# Shaping a minibinder against a plant invertase inhibitor

The target is an invertase inhibitor from the Malvoideae, a subfamily of the mallows, and the sequence shown may be one domain of it.

Target sequence: MASFFSCTATIFLTISSFSINGCNAYGALIEGICKQSQDYKYCMSVVGNDPRAAAADLHRLALLSIQVKAIQIQDTLDQISRIHPNLKDPLALRPLRQCKSDYDEAYTNLQSSFSSTSKTAYMDAVNFMGIATNKVIDCHNGFRRNGPIATSPIDADDMKVFKLSEIFLLAVDRLIPKKL

The starting design, a 76-residue minibinder: MTKKYRIHELYRNFAKLLFQFFRFVSEGGEKEELEEIIEELREVEAADPELFFAALSKKRVEQLISIAEEVLELLQ

In silico complex, binder last:
């Protein structure tokens, strides 16, 4: 199937041929990655609509996914600050404070992951990305207070962080050389 | 036996299963889906020790399996 190319778009010729060529190859790459992700629509909304997509490659895609994750983490920290004074469940107060700490640590590890990715030290980047993701797992699990079901007020934010980790790992899978 | 995981692939599989489990808890699903998630997590837990690294420990996988098994008990 498959394929590669149906940017048949014909379009508007004045847009140059090199844009079309980049669109075909990069679009197929993005489509392949997002079809492997657990949420195709979210993946496409993050990386399929980026204006830099026509010039991007796997390395830039990995950097983009870290940048988007860092923005999501900052948005979640802002959300925690808004929720905190209006918390309706008093048993959620301590876990929510722990989540602020976990998200602060996740942000710091994403900075290291970005730096490692920029230097093409992809295994180090995966390690820092995993540590950052694990802090968000710890935040989410803190809401399992009286049983196995979490009742996090930031569950949707946590899920976005996990999806962004997956996009990064799918991109890096193609960047790390195969072992013999 | 020949389809070996690389280190980052093991973490990606763990993260996929983690997300599937959290989604199962949030959106619901059939018991058999949760049983499959648990079975795949046990395969991650049984992976070659050399594939575990600072971001992924056997203890973290074991903790998720334990939580998932408690959820499975609620469905029975």
């Amino acid at each position: 199937m498959a394929s590669f190319f149906s940017c048949t778009a014909t379009i508007f010729l004045t847009i140059s041929s090199f844009s079309i060529n980049g669109c075909n190859a990069y679009g197929a790459l993005i489509e392949g990655i997002c079809k492997q992700s657990q949420d195709y629509k979210y993946c496409m909304s993050v990386v399929g609509n980026d204006p830099r997509a026509a010039a991007a490659d796997l390395h830039r895609l990995a950097l983009l996914s870290i940048q988007v994750k860092a923005i999501q983490i900052q948005d979640t920290l802002d959300q925690i600050s808004r929720i905190h004074p209006n918390l309706k469940d008093p048993l959620a107060l301590r876990p929510l404070r722990q989540c602020k700490s976990d998200y602060d640590e996740a942000y710091t590890n994403l900075q290291s992951s970005f730096s490692s990715t920029s230097k093409t030290a992809y295994m180090d980047a995966v390690n820092f990305m995993g540590i950052a993701t694990n802090k968000v797992i710890d935040c989410h699990n803190g809401f399992r207070r009286n049983g196995p079901i979490a009742t996090s007020p930031i569950d949707a934010d946590d899920m976005k962080v996990f999806k962004l980790s997956e996009i990064f790992l799918l991109a890096v899978d193609r960047l790390i050389p195969k072992k013999l | 036996m020949t389809k070996k995981y690389r280190i980052h692939e093991l973490y990606r599989n763990f993260a996929k299963l983690l997300f599937q489990f959290f989604r199962f808890v949030s959106e619901g699903g059939e018991k058999e889906e949760l049983e499959e998630i648990i079975e795949e997590l046990r395969e991650v837990e049984a992976a070659d020790p050399e594939l575990f690294f600072a971001a992924l420990s056997k203890k973290r996988v074991e903790q998720l399996i334990s939580i998932a098994e408690e959820v499975l008990e609620l469905l029975q």

The site is mostly helical, spanning target residues M123 to N141 and M159 to D173. Loops add Q38, R144, P148, I149 and the tail from I176 onward. The binder meets it with helix 1, helix 3 and a loop around positions 53 to 55.

All structures and outcomes here are computed predictions, and none is an experimental measurement. Each variant is made from the running best, initially the starting design, and compared with it.

## Helix 1 and helix 3 near target H140 and P148

F14->R + E70->R is computed to be strongly unfavorable. In the starting binder, F14 on helix 1 grazes target I137, and E70 on helix 3 rests against target P148. The variant cannot be placed reliably on the target, so contacts cannot explain the loss or assign it to either arginine.

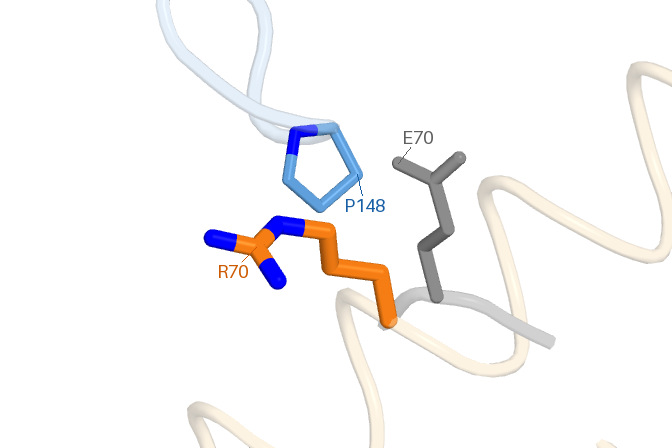
E70->R beside target P148, with the variant laid onto the earlier pose, the old side chain gray, the new one orange and the target blue. These views use one predicted model apiece and draw its polar contacts as dashes; the discussion ignores those that don't recur across predictions.

With F22->V alone, predicted affinity is much lower. Binder F22, on helix 1, lies against target H140, M159 and F162, whereas the valine variant has no dependable binding mode. A short, branched side chain probably cannot span the space that the ring fills.

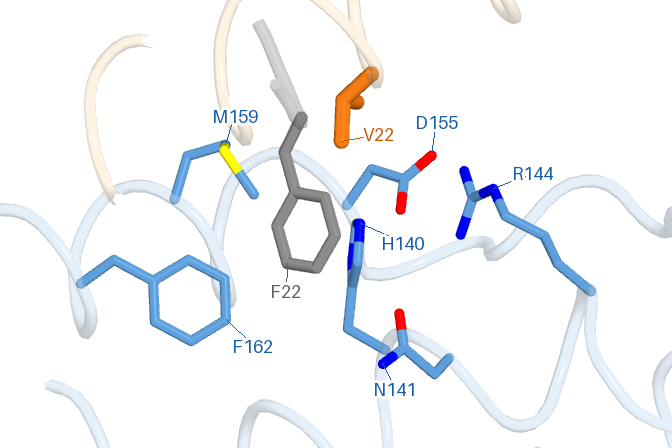
F22->V among target H140, N141, R144, D155, M159 and F162.

The modelled interface deteriorates with F22->S + E70->D. Binder S22 exchanges the ring's packing for a hydrogen bond to target R144, the shorter D70 loses steady contact with target P148, and the binder shifts. Either truncation could be responsible.

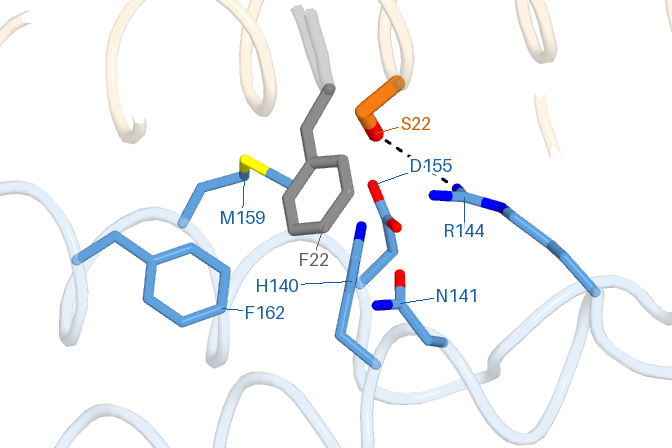
F22->S among target H140, N141, R144, D155, M159 and F162.

A15->I + F22->E is computed to be strongly favorable and becomes the running best. On helix 1, A15 has no stable contact, while I15 brushes target T133, I137 and F162. Binder E22 still packs against target H140 and M159, and adds a hydrogen bond to H140 and a salt bridge to R144. These polar partners plausibly outweigh the like charge of nearby target D155, although neither substitution is tested alone.

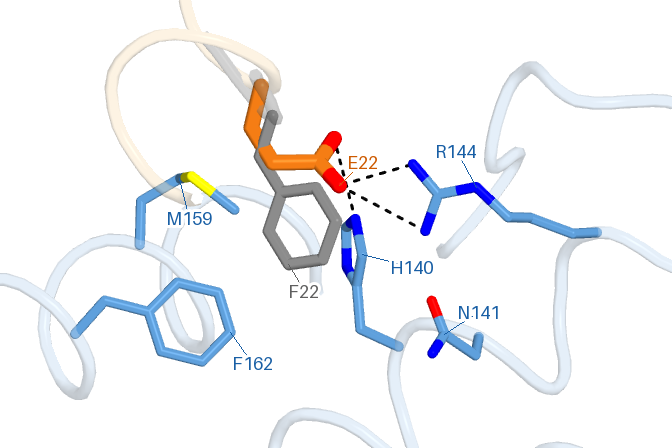
F22->E with target H140, N141, R144, M159 and F162.

## The binder loop and helix 3

Predicted affinity is lower for A55->S + I67->E. In the loop, the backbone of A55 hydrogen-bonds to target N127 and N134, and S55 keeps only the bond to N134. On helix 3, I67 packs against target R144 and P148, whereas E67 only skims them and N141, forming no salt bridge. Both losses may contribute.

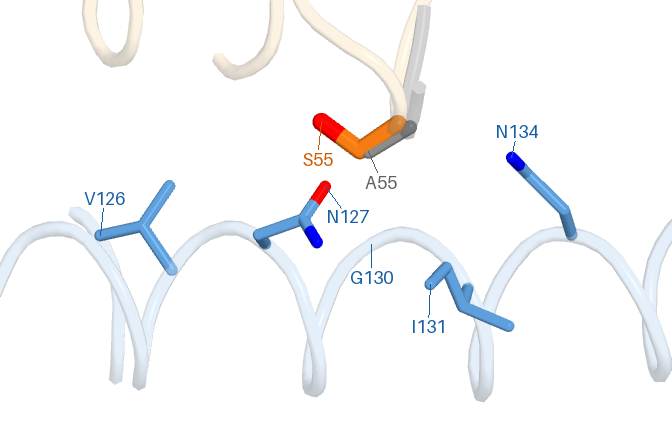
A55->S with target V126, N127, G130, I131 and N134.

I67->L leaves the modelled interface essentially unchanged and is not kept. Leucine sits against target R144 and P148 as isoleucine does, suggesting that an aliphatic side chain of this size serves with either branching pattern.

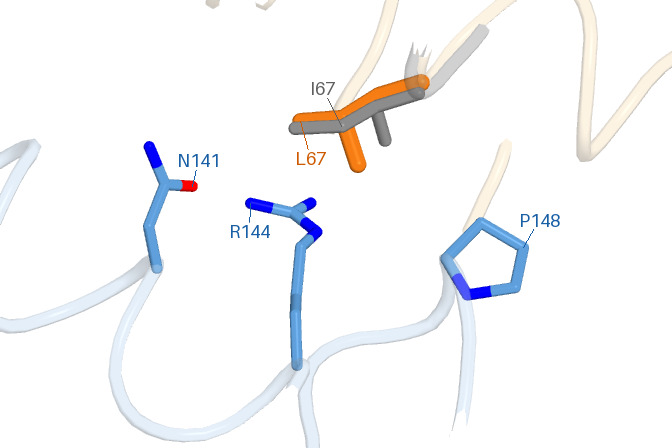
I67->L beside target N141, R144 and P148.

## Along the target's helices

I15->H + R60->Y is computed to be neutral, so the running best stands. Binder H15 replaces light contacts with packing against target F162, S165, E166 and L169, plus a hydrogen bond to the F162 backbone. On helix 3, Y60 hydrogen-bonds to target D138, where R60 forms a salt bridge. Binder R6 and Y11 lose hydrogen bonds elsewhere, so gains and losses may cancel.

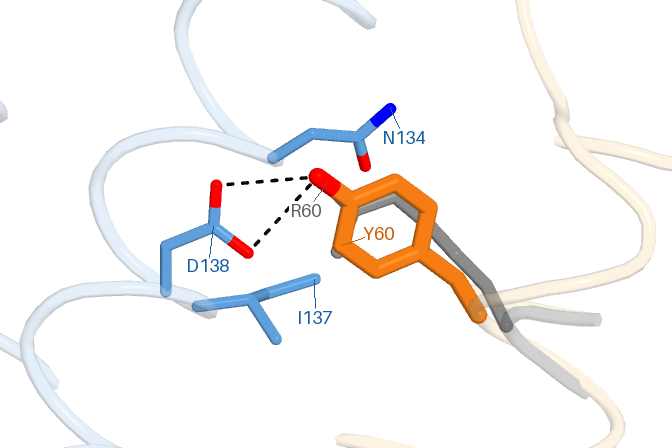
R60->Y with target N134, I137 and D138.

K16->S makes little difference to predicted affinity and is set aside. Both side chains at this helix 1 position touch target Q38. Serine adds a hydrogen bond to target E166, which may do little more than replace bonds to water.

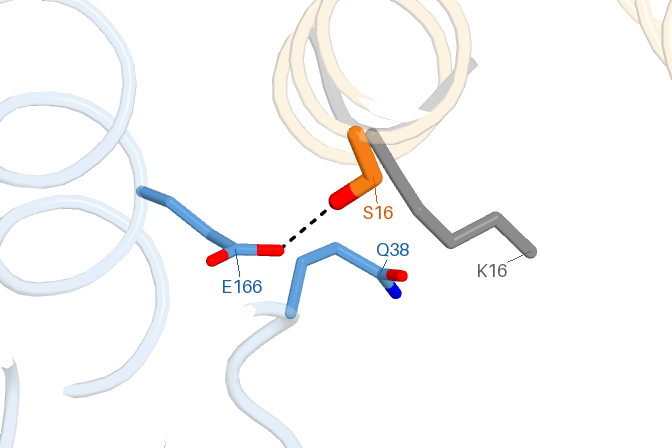
K16->S beside target Q38 and E166.

With R12->L + E22->V, the modelled interface deteriorates sharply. On helix 1, L12 retains the arginine's packing against target L169 and L170 and also reaches E166. Binder V22 touches target H140, M159 and F162 but cannot make the glutamate's polar bonds, and I67 and E70 lose contact with target P148. The earlier valine result points to position 22, though removing R12 may add to the cost.

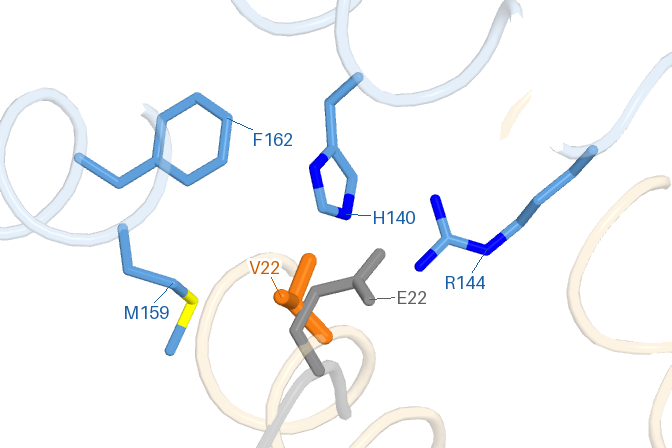
E22->V with target H140, R144, M159 and F162.

## Around target N127 and Q38

F53->S gives higher predicted affinity and is carried forward. In the binder loop, F53 leans on target N127, which S53 only grazes. Its neighbor A54 now settles against target N127 and I131, and binder I15 reaches target E166, although Y11 loses hydrogen bonds. Removing a bulky ring from beside a polar residue may let the loop sit more comfortably.

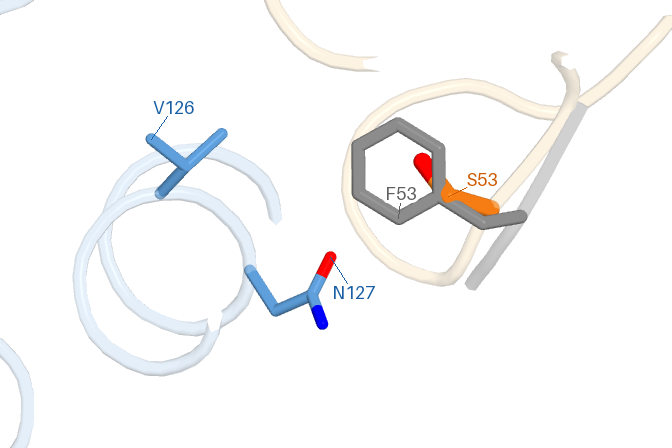
F53->S beside target V126 and N127.

Predicted affinity holds level with K16->Q, and lysine stays. Glutamine keeps the contact with target Q38 and hydrogen-bonds to target E166 and the Q36 backbone, while binder H8 loses a bond to target D173. As with serine, extra polar contacts from position 16 bring no net gain.

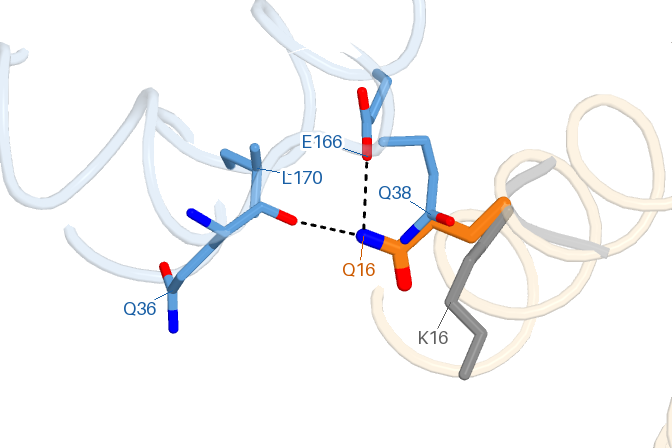
K16->Q with target Q36, Q38, E166 and L170.

## The target face from N127 to I149

E22->Y + A55->T is computed to be neither favorable nor unfavorable and is not retained. Binder Y22 gives up the salt bridge but lies against target H140, R144, M159 and F162 and hydrogen-bonds to N141. Binder T55 keeps the backbone bond to target N134 and adds a bond to N127. A large ring with a polar tip seems able to stand in for glutamate, at least alongside T55.

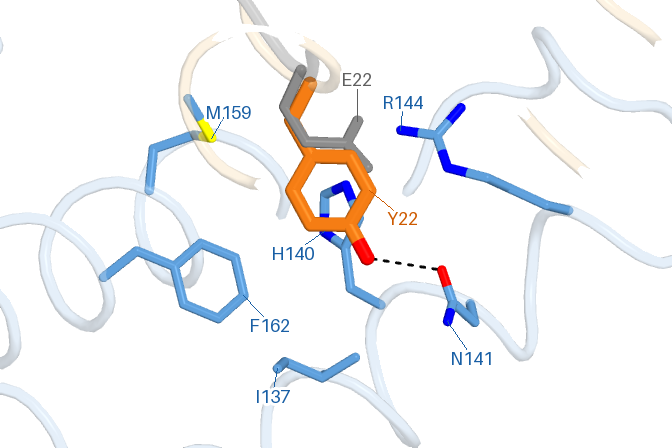
E22->Y among target I137, H140, N141, R144, M159 and F162.

For S53->E + Q63->M, the modelled interface deteriorates. Binder E53 loses the serine's faint contact with target N127, and A54 leaves that residue too. On helix 3, M63 touches target N141 but cannot reproduce the hydrogen bond of the glutamine amide. The two effects cannot be separated.

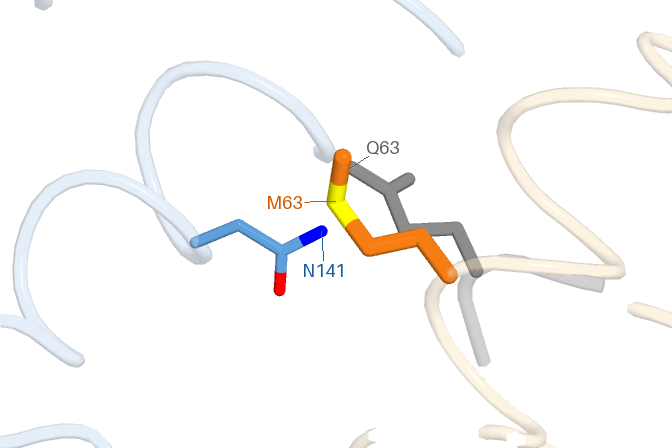
Q63->M beside target N141.

V25->L + R60->I is computed to be unfavorable. On helix 1, V25 packs against target I149, yet the larger L25 only brushes R144, P148 and I149. Binder I60 keeps packing against target N134 and I137 but forfeits the arginine's hydrogen bonds to N134 and its salt bridge to D138. Since the tolerated Y60 still bonds to D138, losing that polar link is a plausible cause, though L25 may share the blame.

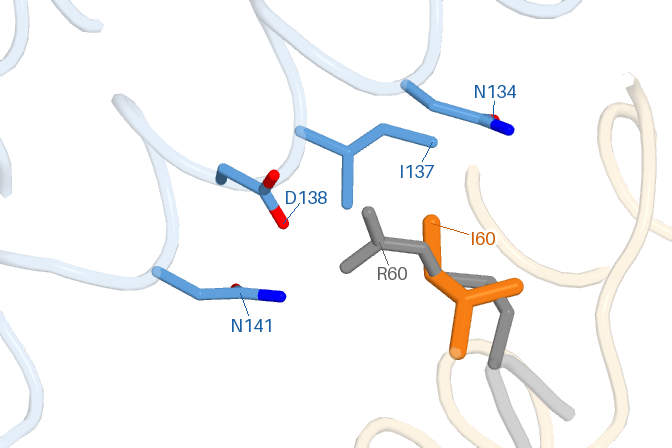
R60->I with target N134, I137, D138 and N141.

## Helix 1 along target M159 to I176

The modelled interface improves with F19->I + F21->Y, and both join the running best. Binder I19 keeps the ring's contacts with target Q38, M159 and K163 and adds F162 and E166. Position 21 remains peripheral, with tyrosine grazing target P148 as well as R144. Farther away, binder T2 engages target P177 to K179, while H8 loses some contacts. Helix 1 may be seated better, but neither substitution can take sole credit.

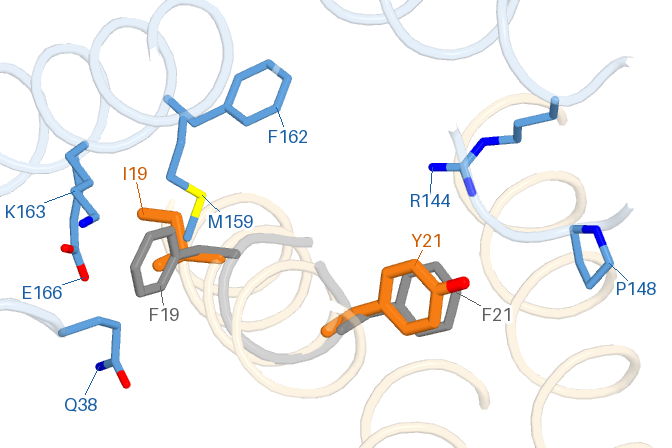
F19->I + F21->Y with target Q38, R144, P148, M159, F162, K163 and E166.

H8->F + A54->P leaves predicted affinity about the same and is not adopted. Binder F8 occupies the histidine's place among target M123, L169, V172, D173 and I176, gaining V126 but losing hydrogen bonds to the target backbone. In the loop, P54 touches target N127 and I131 just as alanine does. Added packing may offset the lost bonds.

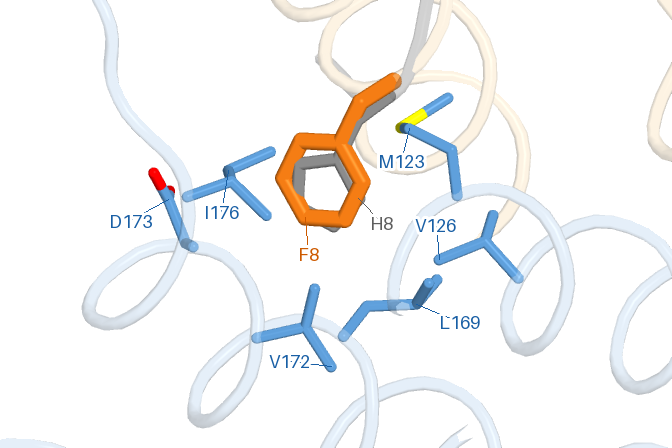
H8->F among target M123, V126, L169, V172, D173 and I176.

## The whole interface

The best design overall carries A15->I + F19->I + F21->Y + F22->E + F53->S. Its interface is confidently modelled, and its predicted affinity is far higher than that of the start.

Final sequence: MTKKYRIHELYRNFIKLLIQYERFVSEGGEKEELEEIIEELREVEAADPELFSAALSKKRVEQLISIAEEVLELLQ

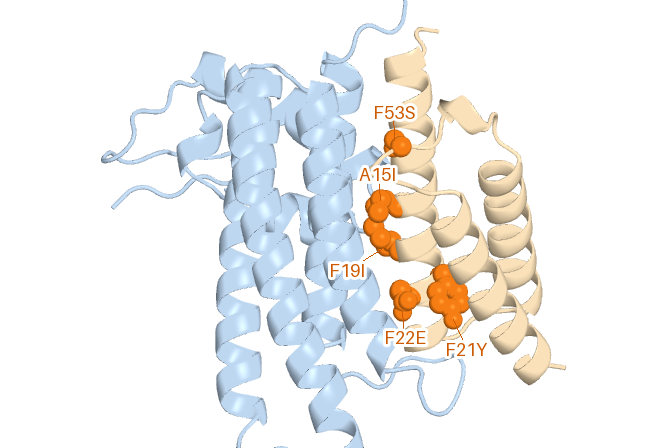
The final complex, with the target pale blue, the binder pale orange and side chains that differ from the start as orange spheres.

The predictions favor a binder whose helix 1 carries most of the interface. H8, Y11, I15, L18 and I19 supply ring and aliphatic surfaces to the target's helices, while R12 pairs with target D173. Position 22 appears to need reach toward target H140 and R144: glutamate is favored in combination with I15, and tyrosine is comparable in combination with T55.

On helix 3, the models favor polar side chains at 60 and 63, facing target N134, D138 and N141, and isoleucine or leucine at 67, against target R144 and P148. In the loop, they prefer serine to phenylalanine at 53. Binder position 16 accepts lysine, serine or glutamine about equally.

The clearest thing to avoid, by these predictions, is a short side chain at binder position 22, especially valine. Evidence from paired substitutions also argues against arginines at 14 and 70 together, glutamate at 53 or 67, and nonpolar replacements at 60 or 63.